The target is the RNA polymerase sigma factor 70 region 4 type 2 domain-containing protein from Bacillota.

Target sequence: MSVLIIIFFGEMSDDEKDLIDRVFSKMNIKMYNISLNMLRNKFDAEEAVAQTFLKIIDNIEKISALPCPRIEPYCVIILKNETMNIIRERKKIIHVEDVDYFGHIEGDYDIEEEYLETVNKEQLLSCINRLSDDEKFFVHLRFVNEMKFKDISELLGITEETAKKRSQRILKKIRLYYKEGEKSGQYG

Starting minibinder: MSSSDDEALAAILSGMSLEDAQLVIAIIAILQMDEDDDDDDDDDEDERLKRPMKKAKKIVDYLYNN

Modelled complex:
Amino acid sequence: MSVLIIIFFGEMSDDEKDLIDRVFSKMNIKMYNISLNMLRNKFDAEEAVAQTFLKIIDNIEKISALPCPRIEPYCVIILKNETMNIIRERKKIIHVEDVDYFGHIEGDYDIEEEYLETVNKEQLLSCINRLSDDEKFFVHLRFVNEMKFKDISELLGITEETAKKRSQRILKKIRLYYKEGEKSGQYG
Amino acid sequence: MSSSDDEALAAILSGMSLEDAQLVIAIIAILQMDEDDDDDDDDDEDERLKRPMKKAKKIVDYLYNN
């Protein structure tokens, strides 16, 4: 990754190189950690960050024209898109045979078994399919990456109040979409 | 700890992509929450959501890399 970035820097203006270097220095580790928590694989996370910087370089004229506070949030949008592309390219499917491996993994669930027996798999998938990529990314940041609203707000370039309201709206959407899937699943 | 919990979760996740599985686990945790708590959501109250993710995250890590 580092060698590839250095090669591309050699073809840019000094101002463009400085901008790329500042974004890399400030955001490289944060981008990697976000992608790692979504992809659960070090090589895929490294690829997501590398692809993100290739897109930043490819769009450097547009990015350099943004107001300074908008540069990092725009780069996060690129990271989201590249990370989601990689997730979808993997297409790894979970198999029921893997349940024996669950028993080898230490830890407790705080999801009640009675509740797990009542949730409907098709309703869950229907709910996911109705969420936008931006909403899915927010769920990843908040619930999978376990980021606080302060950190999400800084990452996305929004106010902490806006991040909280967005979370509340997404939670209400999830509950609504799940309930509506119940109606759709009642064919008999 | 129960093998029946593992079987119930496996039945839900089986056949899902890795992307969908991670989101489903988060959604189940959200659906288990009280709806009144949605309006009071802040950083001090996110502990309720972390527990379903602990073992589930380890399971997803294992399945992705094996």

Every structure and binding outcome here is a computed prediction, not a measurement.

## Candidate 1

Can you assess whether changing the binder's isoleucine 30 to glutamine, aspartate 38 to tryptophan and aspartate 41 to tyrosine damages binding?

Result: It does; predicted binding suffers. Position 30 loses target Ile174 and a backbone hydrogen bond to target Arg175, whose salt bridge passes from binder Asp38 to Glu35. The new aromatic rings find contacts, but perhaps too little to offset putting a polar residue on a hydrophobic patch. The starting design remains the incumbent, the best so far.

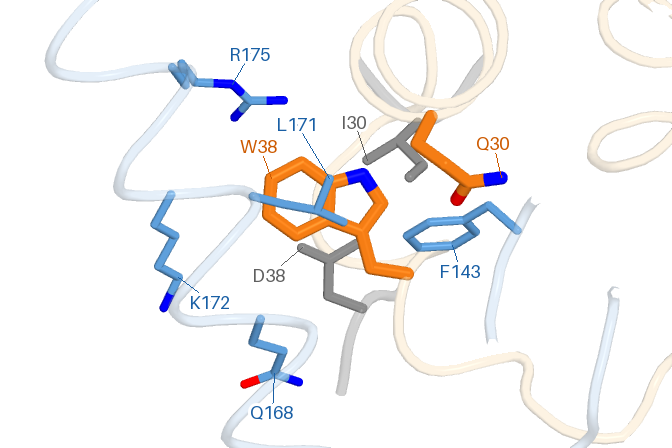
Aspartate 38 to tryptophan and isoleucine 30 to glutamine, with old side chains gray, new ones orange, and target residues including Phe143, Leu171 and Arg175 blue. Only one of the repeated predictions is pictured each time, with dashes for its possible hydrogen bonds; the text follows the consensus of the predictions, so the two can differ.

## Candidate 2

Is a variant with leucine 31 to tyrosine and aspartate 61 to phenylalanine going to bind worse?

Result: Yes, it is predicted to bind far worse. In the incumbent, Leu31 rests against target Tyr115, Arg175 and Tyr178, while binder Asp61 pairs with target Arg40. Crowding and lost charge pairing are plausible causes, but the variant cannot be placed reliably enough to tell.

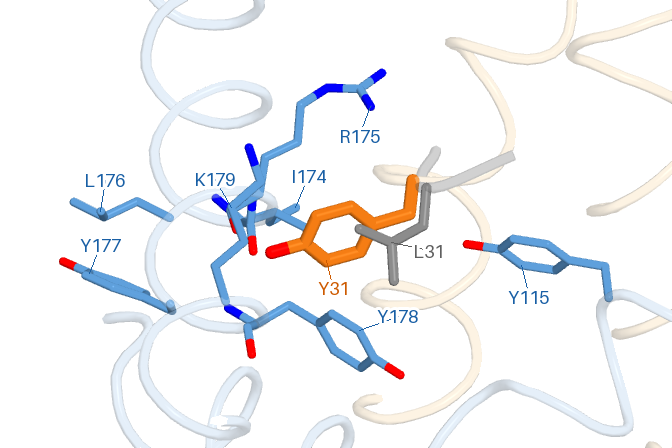
Leucine 31 to tyrosine, overlaid on the earlier pose near target Tyr115, Arg175 and Tyr178.

## Candidate 3

What happens to binding when we change tyrosine 64 to phenylalanine?

Result: It is expected to stay put. Without its hydroxyl, the residue loses a hydrogen bond to target Asp44 and moves from target Arg40 and Asn41 to lie against Lys92 and Ile94. The new packing may compensate.

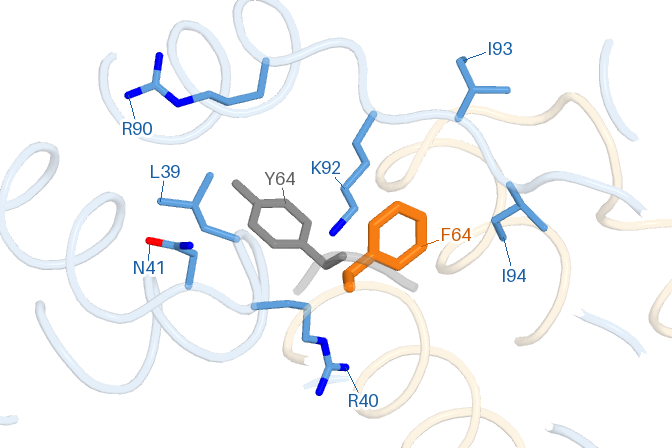
Tyrosine 64 to phenylalanine, with target Arg40, Asn41, Lys92 and Ile94.

## Candidate 4

After serine 14 to lysine, alanine 56 to glycine and tyrosine 64 to phenylalanine, does binding go down?

Result: No, predicted binding stays level. Binder Lys14 trades contact with target Val96 for a salt bridge to Asp98, and binder Phe64 settles against target Ile94, His95 and Val96. Position 56 gives up only a marginal contact. Gains and losses seem to balance, and the incumbent stays.

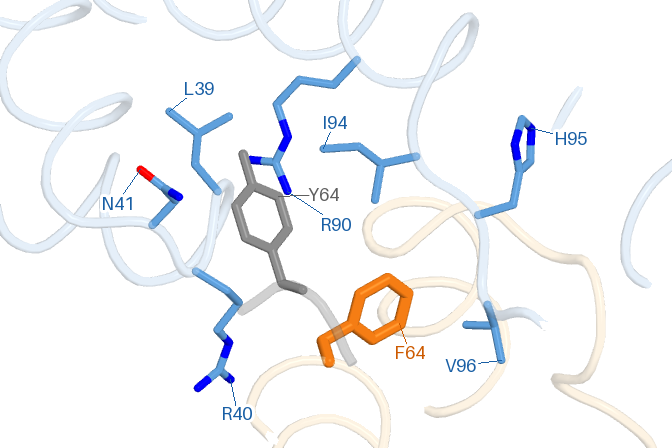
Tyrosine 64 to phenylalanine, with target Ile94, His95 and Val96.

## Candidate 5

Do isoleucine 12 to aspartate, methionine 33 to tryptophan and aspartate 46 to tyrosine weaken or strengthen the binder's grip?

Result: They weaken the modelled grip. The pose shifts, and position 12 leaves hydrophobic target Val119 for Lys121. Position 33 loses its backbone hydrogen bond to target Arg175, and position 46 exchanges a salt bridge with target Arg142 for contacts with Glu146 and Lys148. Any of these could contribute.

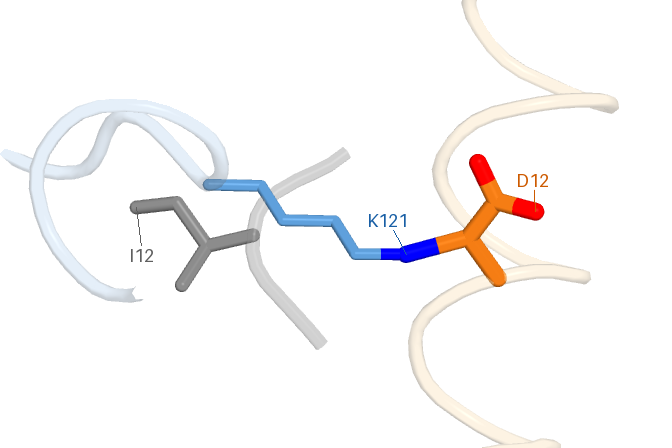
Isoleucine 12 to aspartate, beside target Lys121.

## Candidate 6

Does serine 4 to lysine, together with glutamate 47 to arginine, damage binding?

Result: It doesn't; predicted binding improves. Position 4 swaps a hydrogen bond to target Glu113 for packing against Glu117, and binder Asp5 no longer sits near the like charge of target Glu113. Lysine plausibly suits this acidic stretch, though binder Arg47 may matter despite having no steady contact. Both edits enter the incumbent.

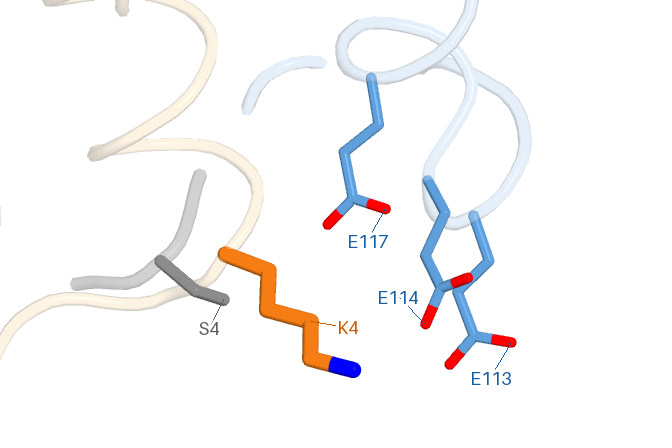
Serine 4 to lysine, with target Glu113, Glu114 and Glu117.

## Candidate 7

Will the aspartate 36 to glutamate variant bind worse?

Result: No, it is predicted to bind about equally. Neither residue holds a steady contact from this binder loop, and the charge is conserved, which probably explains the tolerance. The edit is not kept.

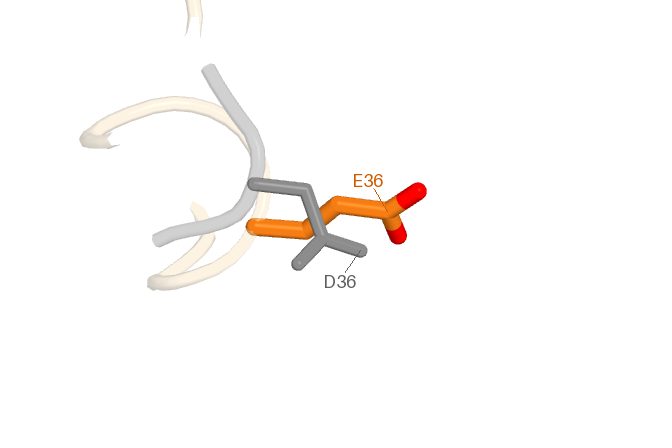
Aspartate 36 to glutamate, with no target residue near enough to draw.

## Candidate 8

What happens to binding with alanine 8 to isoleucine and lysine 57 to tyrosine?

Result: It is predicted to go down. The binder adopts a different pose, where neither new residue steadily engages the target. Position 8 loses target Leu116 and Glu117, and position 57 loses its salt bridge to target Glu146. Added bulk, lost charge or both could be responsible.

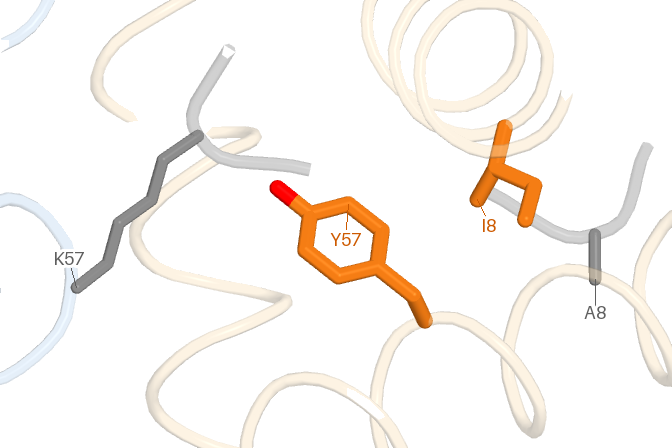
Lysine 57 to tyrosine and alanine 8 to isoleucine, with no target residue near enough to draw.

## Candidate 9

After leucine 18 to threonine, does binding go down?

Result: Yes, predicted binding falls. Binder Leu18 packs against target Leu39 and Arg40, whereas threonine makes only a backbone hydrogen bond with target Lys92. The shorter, more polar side chain probably cannot fill the same space.

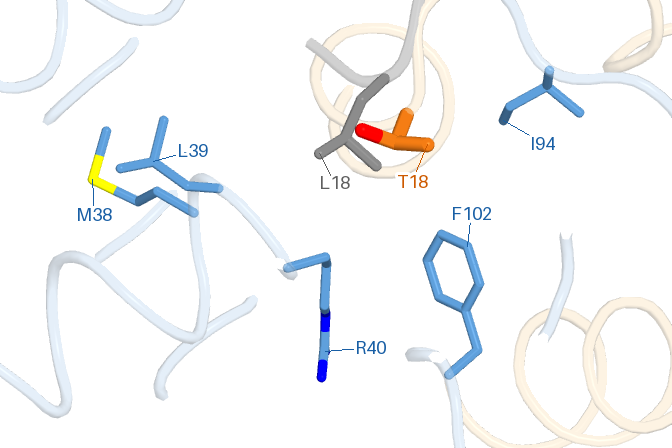
Leucine 18 to threonine, with target Met38, Leu39 and Arg40.

## Candidate 10

Would you say lysine 50 to methionine weakens or strengthens the grip?

Result: Neither; the computed grip is essentially unchanged. The lysine only grazes target Asp110, and methionine lies against target Glu146. Meanwhile binder Asp42 loses its salt bridge to target Arg142, perhaps cancelling any gain. The incumbent keeps lysine.

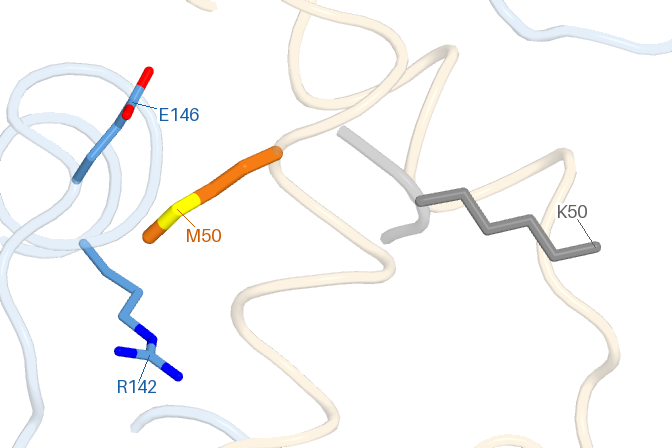
Lysine 50 to methionine, with target Arg142 and Glu146.

## Candidate 11

Can you judge whether aspartate 5 to serine, leucine 31 to glutamine and alanine 56 to isoleucine damage binding?

Result: They do; predicted binding suffers. Binder Gln31 hydrogen-bonds to target Tyr115 but gives up leucine's packing against Arg175 and Tyr178. Positions 5 and 56 both lose target Tyr109. The new polar bond apparently does not repay the combined loss of packing.

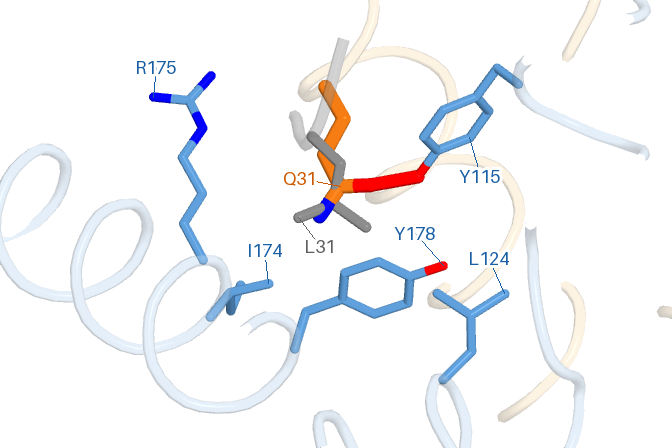
Leucine 31 to glutamine, with target Tyr115, Arg175 and Tyr178.

## Candidate 12

Is a variant with methionine 1 to asparagine, glutamate 35 to proline and aspartate 44 to glutamate going to bind worse?

Result: No, it is predicted to bind better. Position 1 moves from target Asp100 to Asp108, position 35 keeps target Arg175, and position 44 brushes target Lys148. Nearby, binder Met33 gains target Phe143, and binder Asp41 takes over the salt bridge to target Arg142. Proline may favor a useful loop shape, but its effect is not isolated. All three edits carry forward.

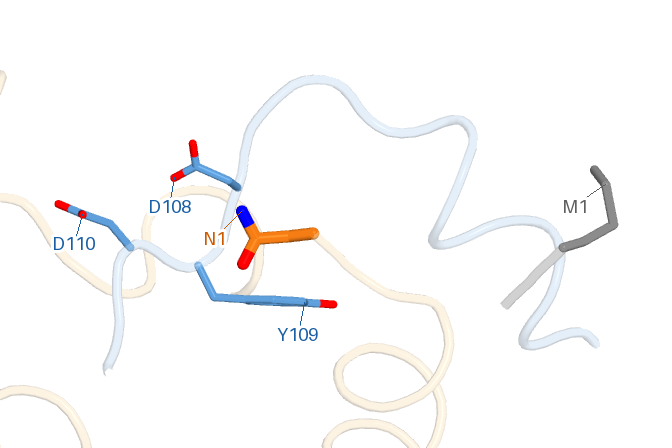
Methionine 1 to asparagine, with target Asp108, Tyr109 and Asp110.

## Candidate 13

What becomes of binding with alanine 8 to leucine and aspartate 37 to alanine?

Result: It is expected to drop. The edited residues' contacts do not explain this: position 8 keeps target Leu116 and Glu117, and position 37 has no steady partner either way. The cost may be indirect, since the binder loop loses contacts with target Phe143, Gln168 and Leu171.

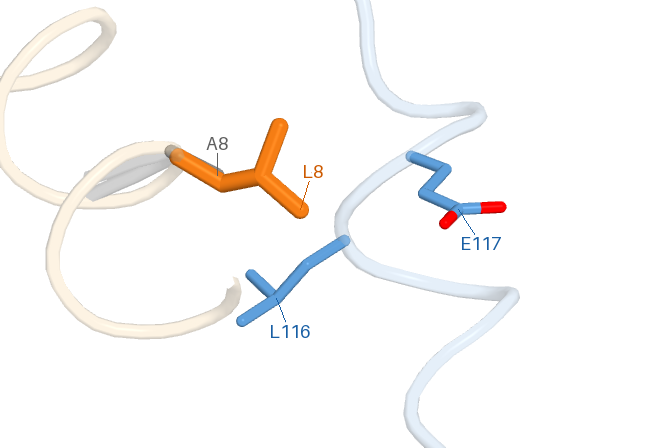
Alanine 8 to leucine, with target Leu116 and Glu117.

## Candidate 14

After aspartate 34 to proline and lysine 57 to arginine, does binding fall?

Result: Yes, predicted binding goes down. Binder Arg57 preserves the salt bridge to target Glu146 but lies near positively charged target Arg40. Position 34 still only skims target Arg175, while its loop loses contacts with target Phe143, Gln168 and Leu171. Repulsion or a reshaped loop could explain the decline.

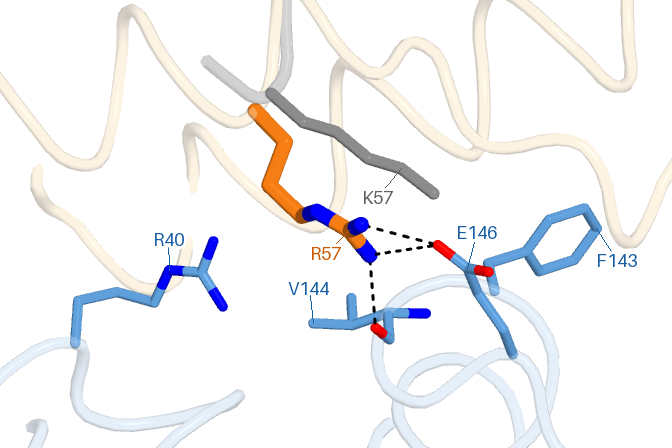
Lysine 57 to arginine, with target Arg40, Val144 and Glu146.

## Candidate 15

Does proline 52 to threonine weaken or strengthen the grip?

Result: It strengthens the predicted grip. Proline makes only glancing contact with target Tyr109, Asp110 and Ile111, whereas threonine packs against Tyr109 and Ile111. Restoring a backbone NH may also help the binder's third helix. This candidate becomes the incumbent.

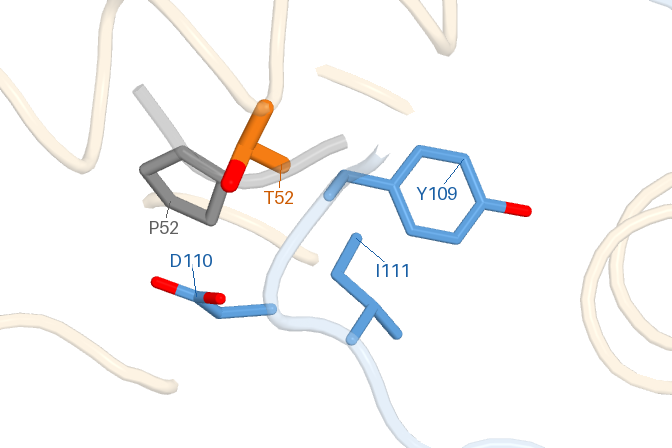
Proline 52 to threonine, with target Tyr109, Asp110 and Ile111.

## Candidate 16

Do glutamine 32 to methionine, aspartate 36 to glutamate and lysine 55 to arginine damage binding?

Result: They do; computed binding suffers. Position 32 adds target Ile111 and position 55 adds a hydrogen bond to the backbone of target Phe102, so local contacts offer little explanation. Hydrogen bonds lost by binder Ser14, Asp38 and Asp41 may matter. The edit at 36 is neutral alone in an earlier incumbent, which casts suspicion on the other two.

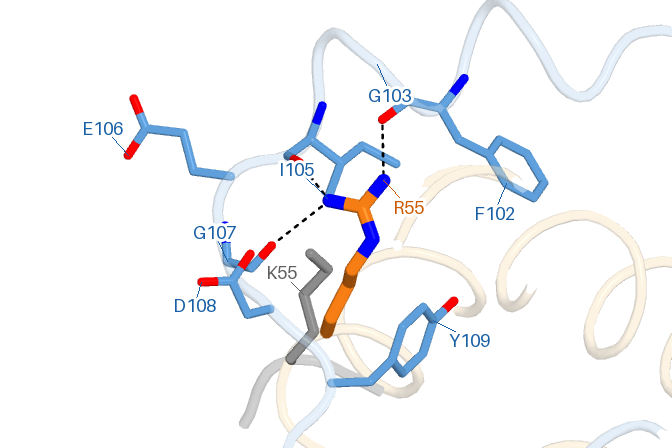
Lysine 55 to arginine, with target Phe102, Ile105, Gly107 and Tyr109.

## Candidate 17

Will the arginine 51 to leucine variant bind worse?

Result: Yes, it is predicted to bind worse. Binder Arg51 forms a salt bridge with target Asp110, while leucine merely brushes target Asp108 and Tyr109. This acidic loop appears to prefer a positive partner.

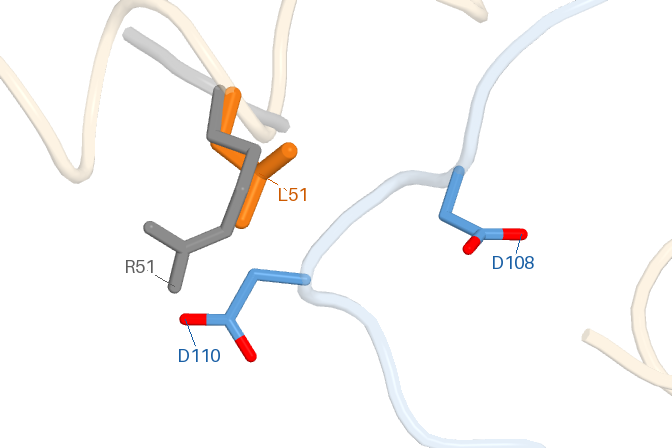
Arginine 51 to leucine, with target Asp108 and Asp110.

## What the target wants

Candidate 15 is the best overall, with a confidently modelled interface and far better predicted binding than the start. It carries methionine 1 to asparagine, serine 4 to lysine, glutamate 35 to proline, aspartate 44 to glutamate, glutamate 47 to arginine and proline 52 to threonine.

Final sequence: NSSKDDEALAAILSGMSLEDAQLVIAIIAILQMDPDDDDDDDDEEDRRLKRTMKKAKKIVDYLYNN

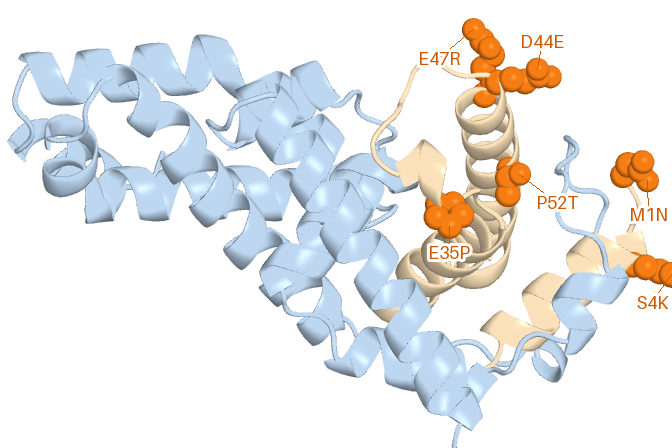
The final complex, with the target pale blue, the binder pale orange and side chains that differ from the start as orange spheres.

The predictions favor a hydrophobic face on the binder's second helix: Leu18 against target Leu39, Ile30 against target Phe143, Leu171 and Ile174, and Leu31 against target Tyr178. Binder Leu23, Ile27 and Ile28 extend that face but are untested.

Around it, they favor threonine over proline at 52, and complementary charges: binder Lys4, Arg51 and Lys57 face target Glu113, Asp110 and Glu146, while binder Asp38 and Asp61 meet target Arg175 and Arg40. Positions 36, 50 and 64 tolerate the single edits tried.

The clearest things to avoid are a short polar residue at 18 and loss of the charge at 51. Combined edits also caution, less directly, against bulk at 8, glutamine at 30 or 31, and aromatic rings in place of salt bridges.